Scientist: The target is a DUF2288 domain-containing protein from a Porticoccaceae bacterium: MDDLRDHLNLETGKISWRELQKHYAAGNVMAVCKGADLIEIAIAFHEDKRSRVESWLSDKTLFEIDDQLALKLHETDAEHWAVVIPPFVLVQET

The starting binder is a nanobody, with both chains numbered sequentially: QVQLQESGGGLVQAGGSLRLSCAASGSDEIFISMGWYRQAPGKQREFVAISRNELIIYAGSVKGRFTISRDNAKNTVYLQMNSLEPEDTAVYYCNVWDRSSGYWGQGTQVTVSA

Backbone model:
């Protein structure tokens, strides 16, 4: 568990919305609200923890970026932390 | 080379049902993820449902109406679509991943008439 967290931290990088947009256009992006632990959520995806992921979706900690939000993020070229757990790219605004 | 064959699309009236299938061939690889995406005219592609072993995720707009399942022995993923709405009209794409690479199907049209 600690080794996986460290590994995912090292694989987490900064990406601008300009770069993230192609992944969004492909339907692969899931967003994590500010203040939540991106790496904890990435671990749950990696370990297939269905009930944890469903809980975060239900309370909107984890969410899809709709077209309105995507337009706003495009206008600001917002920077995100990103970690890849195929098929998804998990992102959180810096 | 991995090849994906989608089937089950078509025209259906609102409230109806369709079942999509996608069979993967051309590899002995075990796919960690099999799923469905869709793209309506003028919109970005969006995920619909993903099955990654015990992790199953649905887009909010289809949760409760669509059910994903897979048959790993046949490398086939299914999407049962119930209570279809005109807003579900799109080209539906199969997407599968082995450990390192993602593969896309050609797409199958689903049209839901009012």
């Amino acid at each position: 568990m600690d080794d996986l967290r460290d590994h995912l931290n090292l694989e987490t990088g900064k990406i601008s919305w300009r770069e993230l947009q192609k992944h969004y256009a492909a339907g692969n992006v899931m967003a994590v609200c500010k203040g939540a632990d991106l790496i904890e959520i990435a671990i749950a995806f990696h370990e297939d923890k269905r009930s944890r992921v469903e809980s975060w979706l239900s309370d909107k900690t984890l969410f899809e970026i709709d077209d309105q939000l995507a337009l706003k993020l495009h206008e600001t070229d917002a920077e995100h932390w990103a970690v890849v757990i195929p098929p998804f790219v998990l992102v959180q605004e810096t | 080379q991995v090849q994906l064959q989608e089937s089950g699309g078509g025209l259906v009236q609102a409230g109806g049902s369709l079942r999509l299938s996608c069979a993967a061939s051309g590899s002995d690889e075990i796919f960690i993820s099999m799923g469905w995406y869709r793209q309506a005219p003028g919109k970005q592609r969006e995920f619909v449902a993903i099955s990654r072993n015990e992790l199953i995720i649905y887009a909010g707009s289809v949760k409760g109406r669509f059910t994903i399942s897979r048959d790993n022995a046949k490398n086939t993923v299914y999407l049962q679509m119930n209570s279809l709405e005109p807003e579900d009209t799109a080209v539906y794409y199969c997407n599968v991943w082995d450990r390192s690479s993602g593969y896309w199907g050609q797409g199958t049209q689903v049209t839901v008439s009012a």

How does it sit?

Colleague: The structures and binding outcomes we discuss are all computed, not measured. The binder's CDR2 lies against the target's Phe45, Asp48, Arg50, Val53 and Pro86 to Phe88. Its framework meets target residues Ala25 to Asn28, Met30 and Glu64, and Trp97 in CDR3 rests on the target's Pro86 and Pro87.

Scientist: Binder Arg52, in CDR2, hydrogen-bonds to the backbone of target Phe45, His46 and Pro86 and forms a salt bridge with Asp48. Should the R52H variant bind worse?

Colleague: Yes, far worse in the prediction, and it has no reliable pose. Histidine is shorter and mostly neutral, so it probably cannot span those partners.

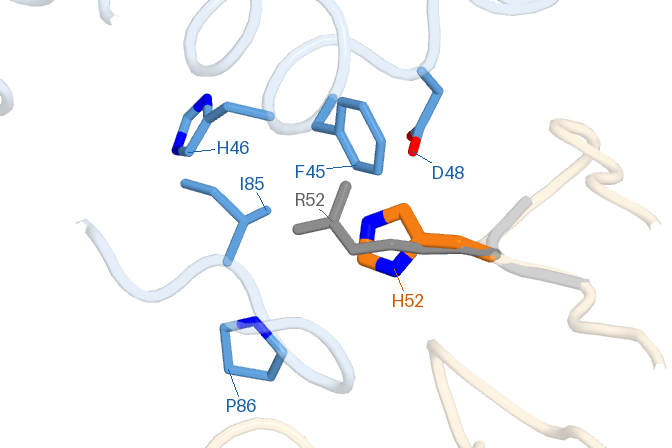
R52H overlaid on the earlier pose near target Phe45, Asp48 and Pro86, with the old side chain gray, the new one orange and target residues blue. The close-ups each come from a single predicted structure, whose polar contacts are dashed; the text counts only contacts that most of the models share.

Scientist: Binder Leu55, also in CDR2, packs against target Phe45, Asp48, Arg50 and Val53. What does L55K do to the strength of the complex?

Colleague: It is predicted to weaken it greatly, leaving the binder's position uncertain. Lysine would put a positive charge against a partly hydrophobic patch beside target Arg50, which is probably costly.

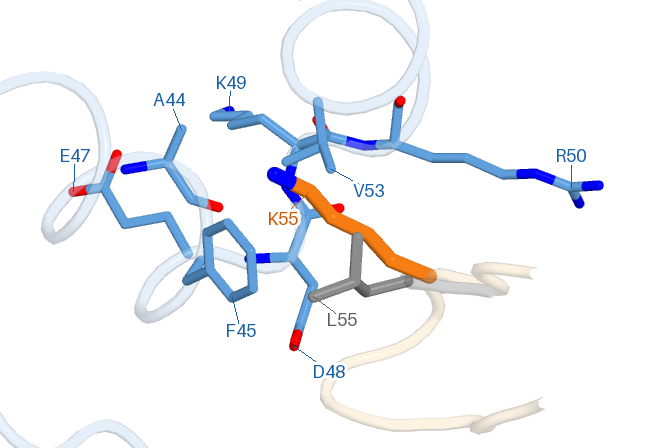
L55K overlaid on the earlier pose, with target Phe45, Asp48, Arg50 and Val53.

Scientist: Should L55Q, at that same contact, go into affinity maturation?

Colleague: No, it is expected to undermine binding badly, again without a dependable pose. Glutamine is uncharged, so polarity alone seems to be a problem against target Phe45 and Val53.

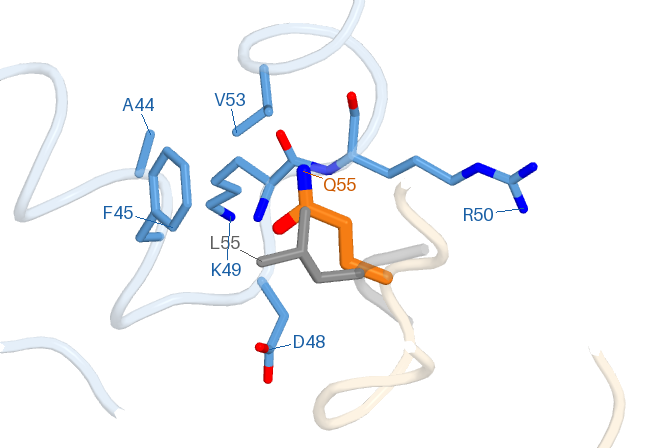
L55Q overlaid on the earlier pose, with target Phe45, Asp48, Arg50 and Val53.

Scientist: Binder Ile57, in CDR2, touches target Phe45, Val53 and Phe88. Would I57T bind worse?

Colleague: Yes, predicted binding is far worse, and no convincing arrangement emerges. Threonine keeps the branched shape but is smaller and carries a hydroxyl, likely a poor match for three hydrophobic neighbours.

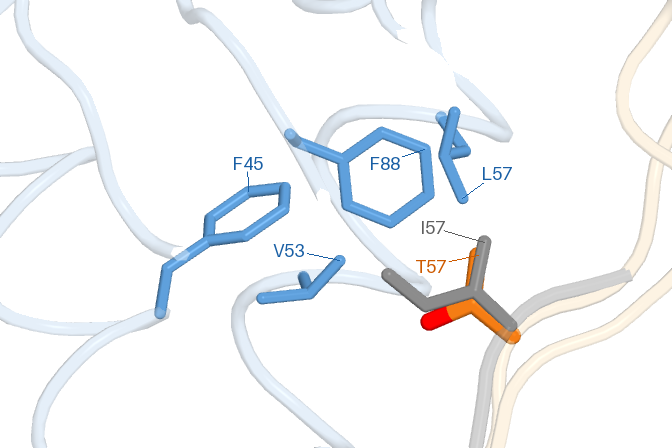
I57T overlaid on the earlier pose, with target Phe45, Val53, Leu57 and Phe88.

Scientist: Binder Asn53, in CDR2, hydrogen-bonds to target Asp48. How does N53R affect the complex?

Colleague: It strengthens it in the prediction, so this variant becomes the working design. Arg53 lies against Asp48 in place of the hydrogen bond. A positive charge near that acid may help, although no salt bridge between them appears.

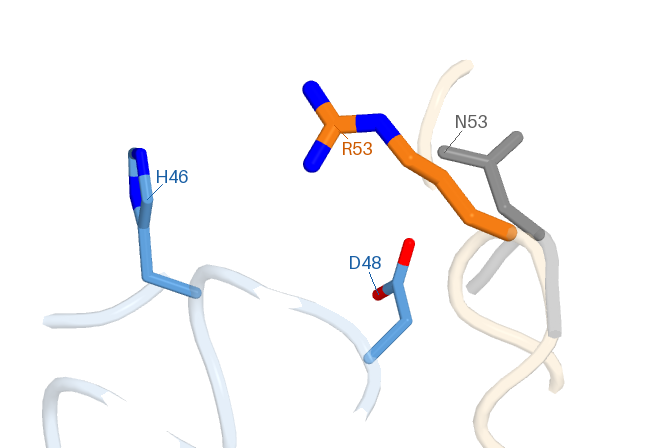
N53R beside target His46 and Asp48.

Scientist: Next door, binder Glu54 also rests against target Asp48. Is E54R worth adding?

Colleague: No, it is predicted to undermine binding. Arg54 only grazes target Asp48 and Arg50. The lost packing may matter, as may another positive charge near Arg50. Being close to an acid does not guarantee that arginine helps.

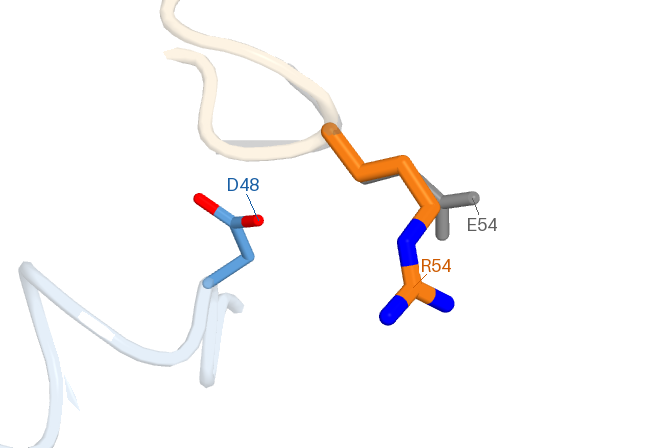
E54R beside target Asp48.

Scientist: In the working design, binder Arg52 bonds to the backbone of target Phe45 and Pro86, pairs with Asp48 and touches Ile85. Should R52L bind worse?

Colleague: Yes, far worse by prediction. Leu52 touches only target Pro87, and binder Arg53 loses its contact with Asp48. Leucine's side chain cannot donate hydrogen bonds, so hydrophobic contact seems no substitute here.

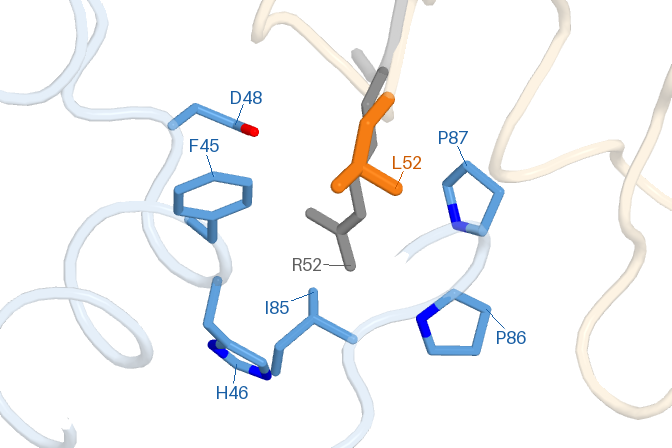
R52L among target Phe45, Asp48, Ile85, Pro86 and Pro87.

Scientist: Binder Ile56, in CDR2, leans on target Arg50. What does I56P do to binding strength?

Colleague: The computed complex is weaker. Pro56 still touches Arg50, but binder Arg52 loses its salt bridge to target Asp48, and binder Ile57 loses target Val53. Proline restricts the backbone, which may disturb how its neighbours sit.

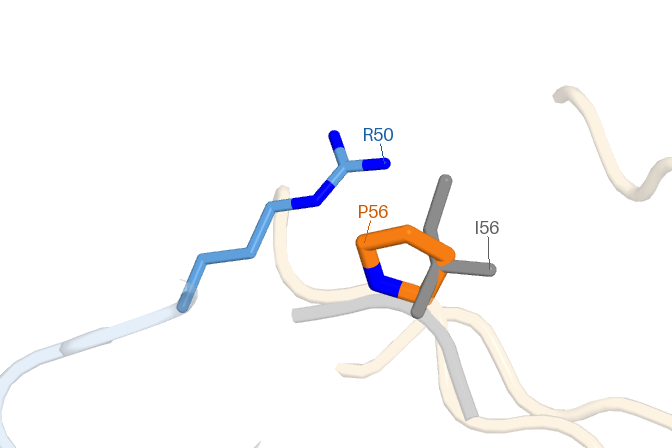
I56P beside target Arg50.

Scientist: Binder Arg99, in CDR3, makes no steady contact with the target. Should R99D go into maturation?

Colleague: Yes, it is predicted to boost binding, and it joins N53R in the working design. Asp99 makes no lasting contact either, so the contacts do not explain the gain.

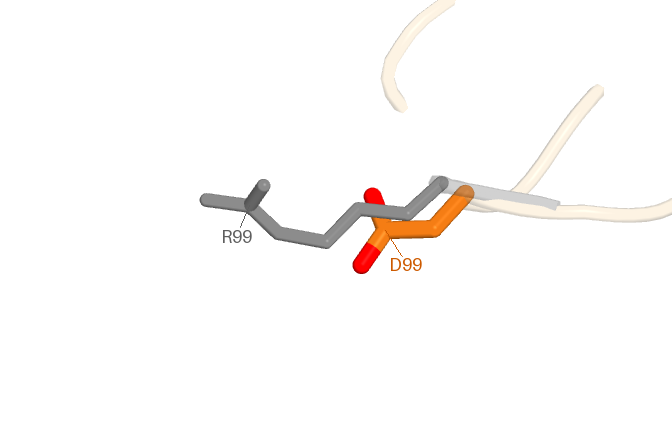
R99D, with no target residue close enough to draw.

Scientist: Binder Leu55 still sits against target Phe45, Asp48, Arg50 and Val53. Would L55F bind worse than the working design?

Colleague: Yes, it is expected to bind far worse. Phe55 keeps the first three contacts but misses Val53. Binder Ile56 also loses target Arg50, although binder Phe47 gains target Phe88. The ring is hydrophobic, but probably too bulky or flat for this spot.

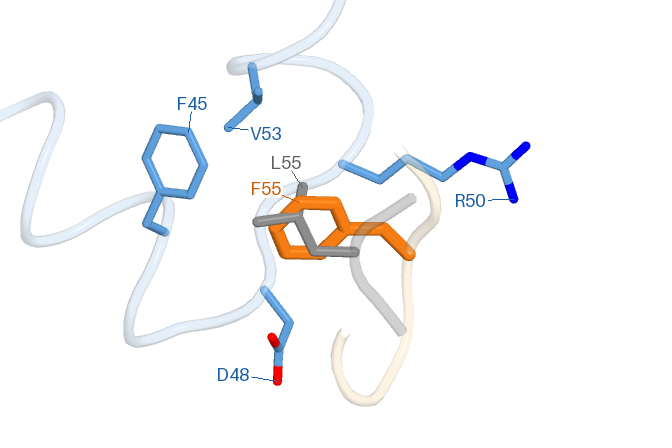
L55F with target Phe45, Asp48, Arg50 and Val53.

Scientist: What does I57Y do to the complex, where the binder's isoleucine meets target Phe45, Val53 and Phe88?

Colleague: Predicted binding drops sharply, with no trustworthy pose. Tyrosine is larger than isoleucine, threonine is smaller, and both add a hydroxyl. The site seems to want a nonpolar side chain of about isoleucine's size.

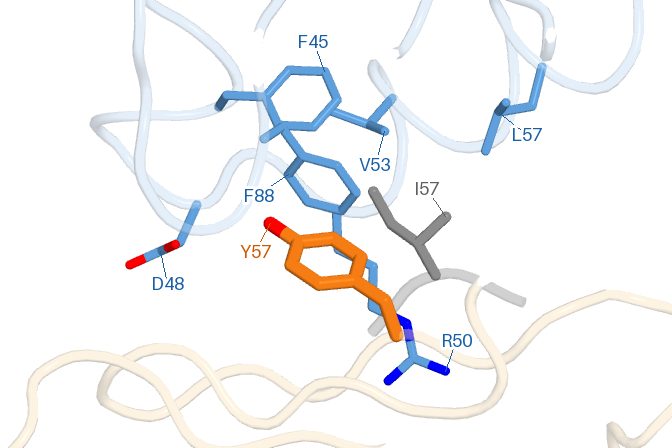
I57Y with target Phe45, Val53, Leu57 and Phe88.

Scientist: Binder Arg52 retains its bonds to the backbone of target Phe45 and Pro86, and its salt bridge with Asp48. Is R52Y one to take forward?

Colleague: No, it is predicted to damage binding severely, and the placement is uncertain. A rigid ring with one hydroxyl probably cannot replace arginine's several hydrogen-bond donors.

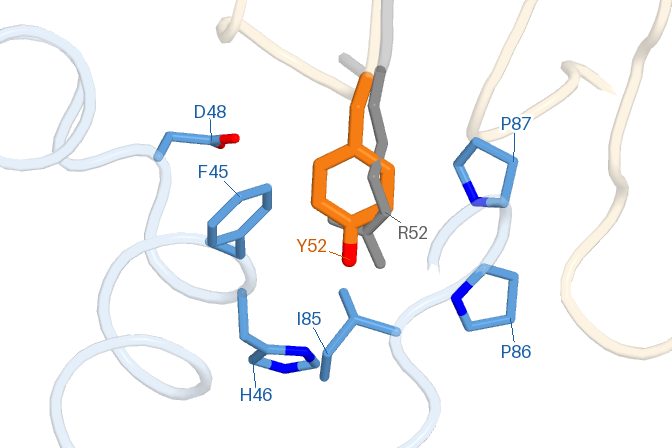
R52Y with target Phe45, Asp48, Ile85 and Pro86.

Scientist: Should R52Q, replacing the same arginine and its bonds, bind worse?

Colleague: Yes, far worse in the prediction, which again settles on no clear pose. Glutamine is flexible and can donate hydrogen bonds, but it presumably lacks the reach or the charge.

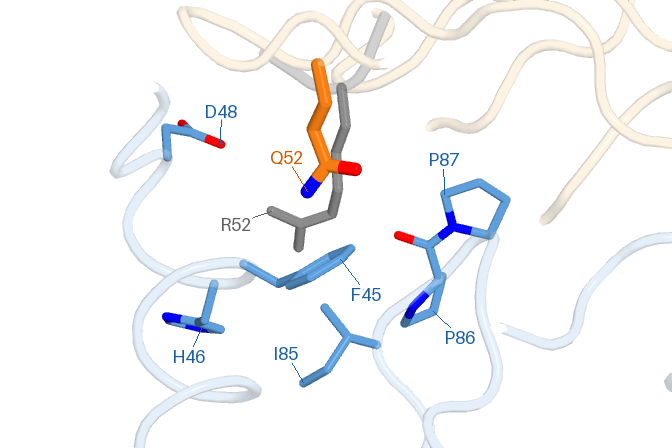
R52Q with target Phe45, Asp48, Ile85 and Pro86.

Scientist: How does L55I change the complex, given the binder leucine's contacts with target Phe45, Asp48, Arg50 and Val53?

Colleague: It is predicted to strengthen it, and the working design now carries N53R, R99D and L55I. Ile55 keeps all four contacts and adds target Lys49, while the backbones of binder Glu54 and Ile55 both hydrogen-bond to Asp48. Binder Phe47 gains target Phe88, and binder Arg52 now packs against target Phe45. The Arg52 salt bridge is lost, as is binder Ile57's contact with target Val53. Isoleucine stays compact and nonpolar, and branching closer to the backbone may seat the loop better.

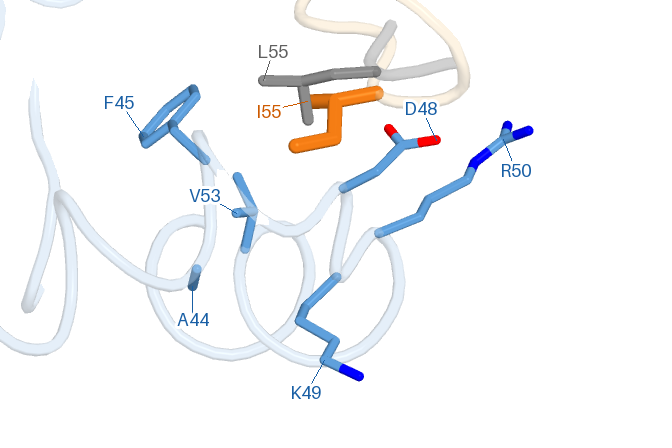
L55I with target Phe45, Asp48, Lys49, Arg50 and Val53.

Scientist: Binder Arg52 now bonds to the backbone of target Phe45 and Pro86 and packs against Phe45 and Ile85. Should R52H go into maturation on this background?

Colleague: No, it is expected to undermine binding badly. His52 keeps only the bond to Pro86. The working design has no salt bridge here to lose, which suggests that arginine's value lies largely in reaching both backbone sites and packing between them.

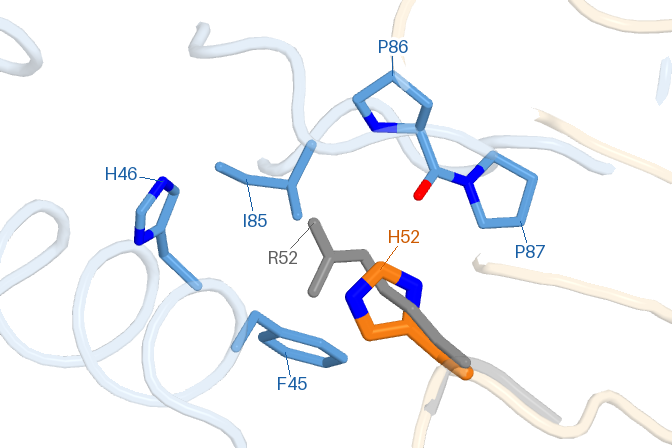
R52H with target Phe45, Ile85 and Pro86.

Scientist: Binder Glu54 touches target Asp48 and bonds to it through its own backbone. Would E54P bind worse?

Colleague: Yes, predicted binding is far worse, and the binder shifts. Pro54 meets target Phe45, Asp48, Lys49, Arg50 and Val53. Binder Arg52 picks up target Pro87 and Phe88, and binder Ile57 reaches target Met30. But the framework's Tyr37, Gln44 and Arg45 lose contacts with target Gly27 and Ala25. Proline has no backbone NH to donate and stiffens the loop, which may force the shift.

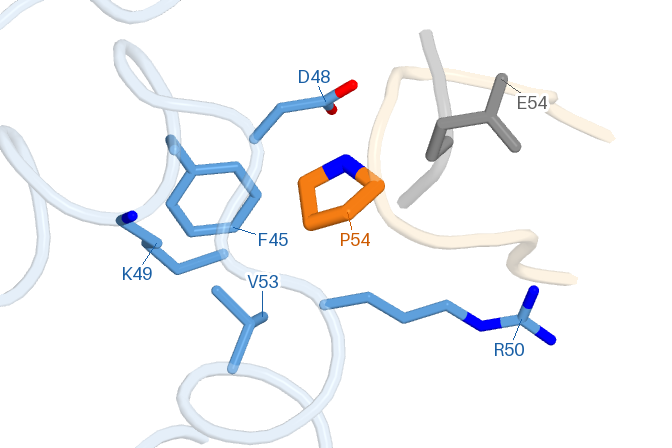
E54P with target Phe45, Asp48, Lys49, Arg50 and Val53.

Scientist: Binder Asp28, in CDR1, has no steady target contact. What does D28T do to the strength of the complex?

Colleague: Nothing notable in the prediction, so the working design keeps Asp28. Thr28 makes no stable contact either, consistent with a position outside the interface.

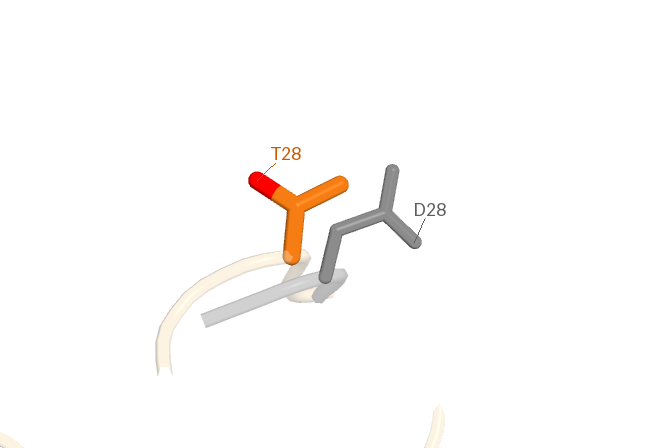
D28T, with no target residue close enough to draw.

Scientist: Which design comes out best overall?

Colleague: The one with N53R, L55I and R99D. It is predicted to bind far better than the starting design, and its modelled interface is confident. Its sequence is: QVQLQESGGGLVQAGGSLRLSCAASGSDEIFISMGWYRQAPGKQREFVAISRREIIIYAGSVKGRFTISRDNAKNTVYLQMNSLEPEDTAVYYCNVWDDSSGYWGQGTQVTVSA

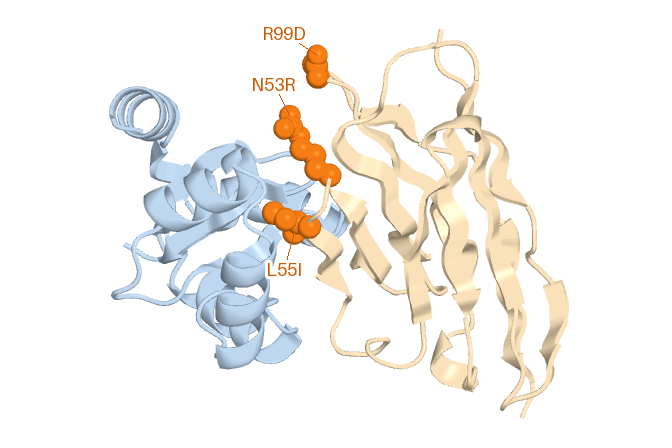
The final complex, with the target pale blue, the binder pale orange and the side chains that differ from the start as orange spheres.

Scientist: So what does this target want from a binder?

Colleague: The predictions favor a closely fitted CDR2. Binder position 52 wants arginine, reaching the backbone of target Phe45 and Pro86. Positions 55 and 57 want medium-sized aliphatic side chains around target Phe45, with isoleucine the best of those tried at both. Arginine at 53 and glutamate at 54 are favored beside target Asp48, and aspartate at 99 helps for reasons the contacts do not show.

The binder's Tyr37, Gln44, Arg45, Phe47, Ile50, Gly60 and Trp97 supply the rest of the modelled interface, though no mutation tests them. The predictions argue against replacing Arg52, against polar or aromatic side chains at 55 and 57, against arginine at 54, and against proline at 54 or 56.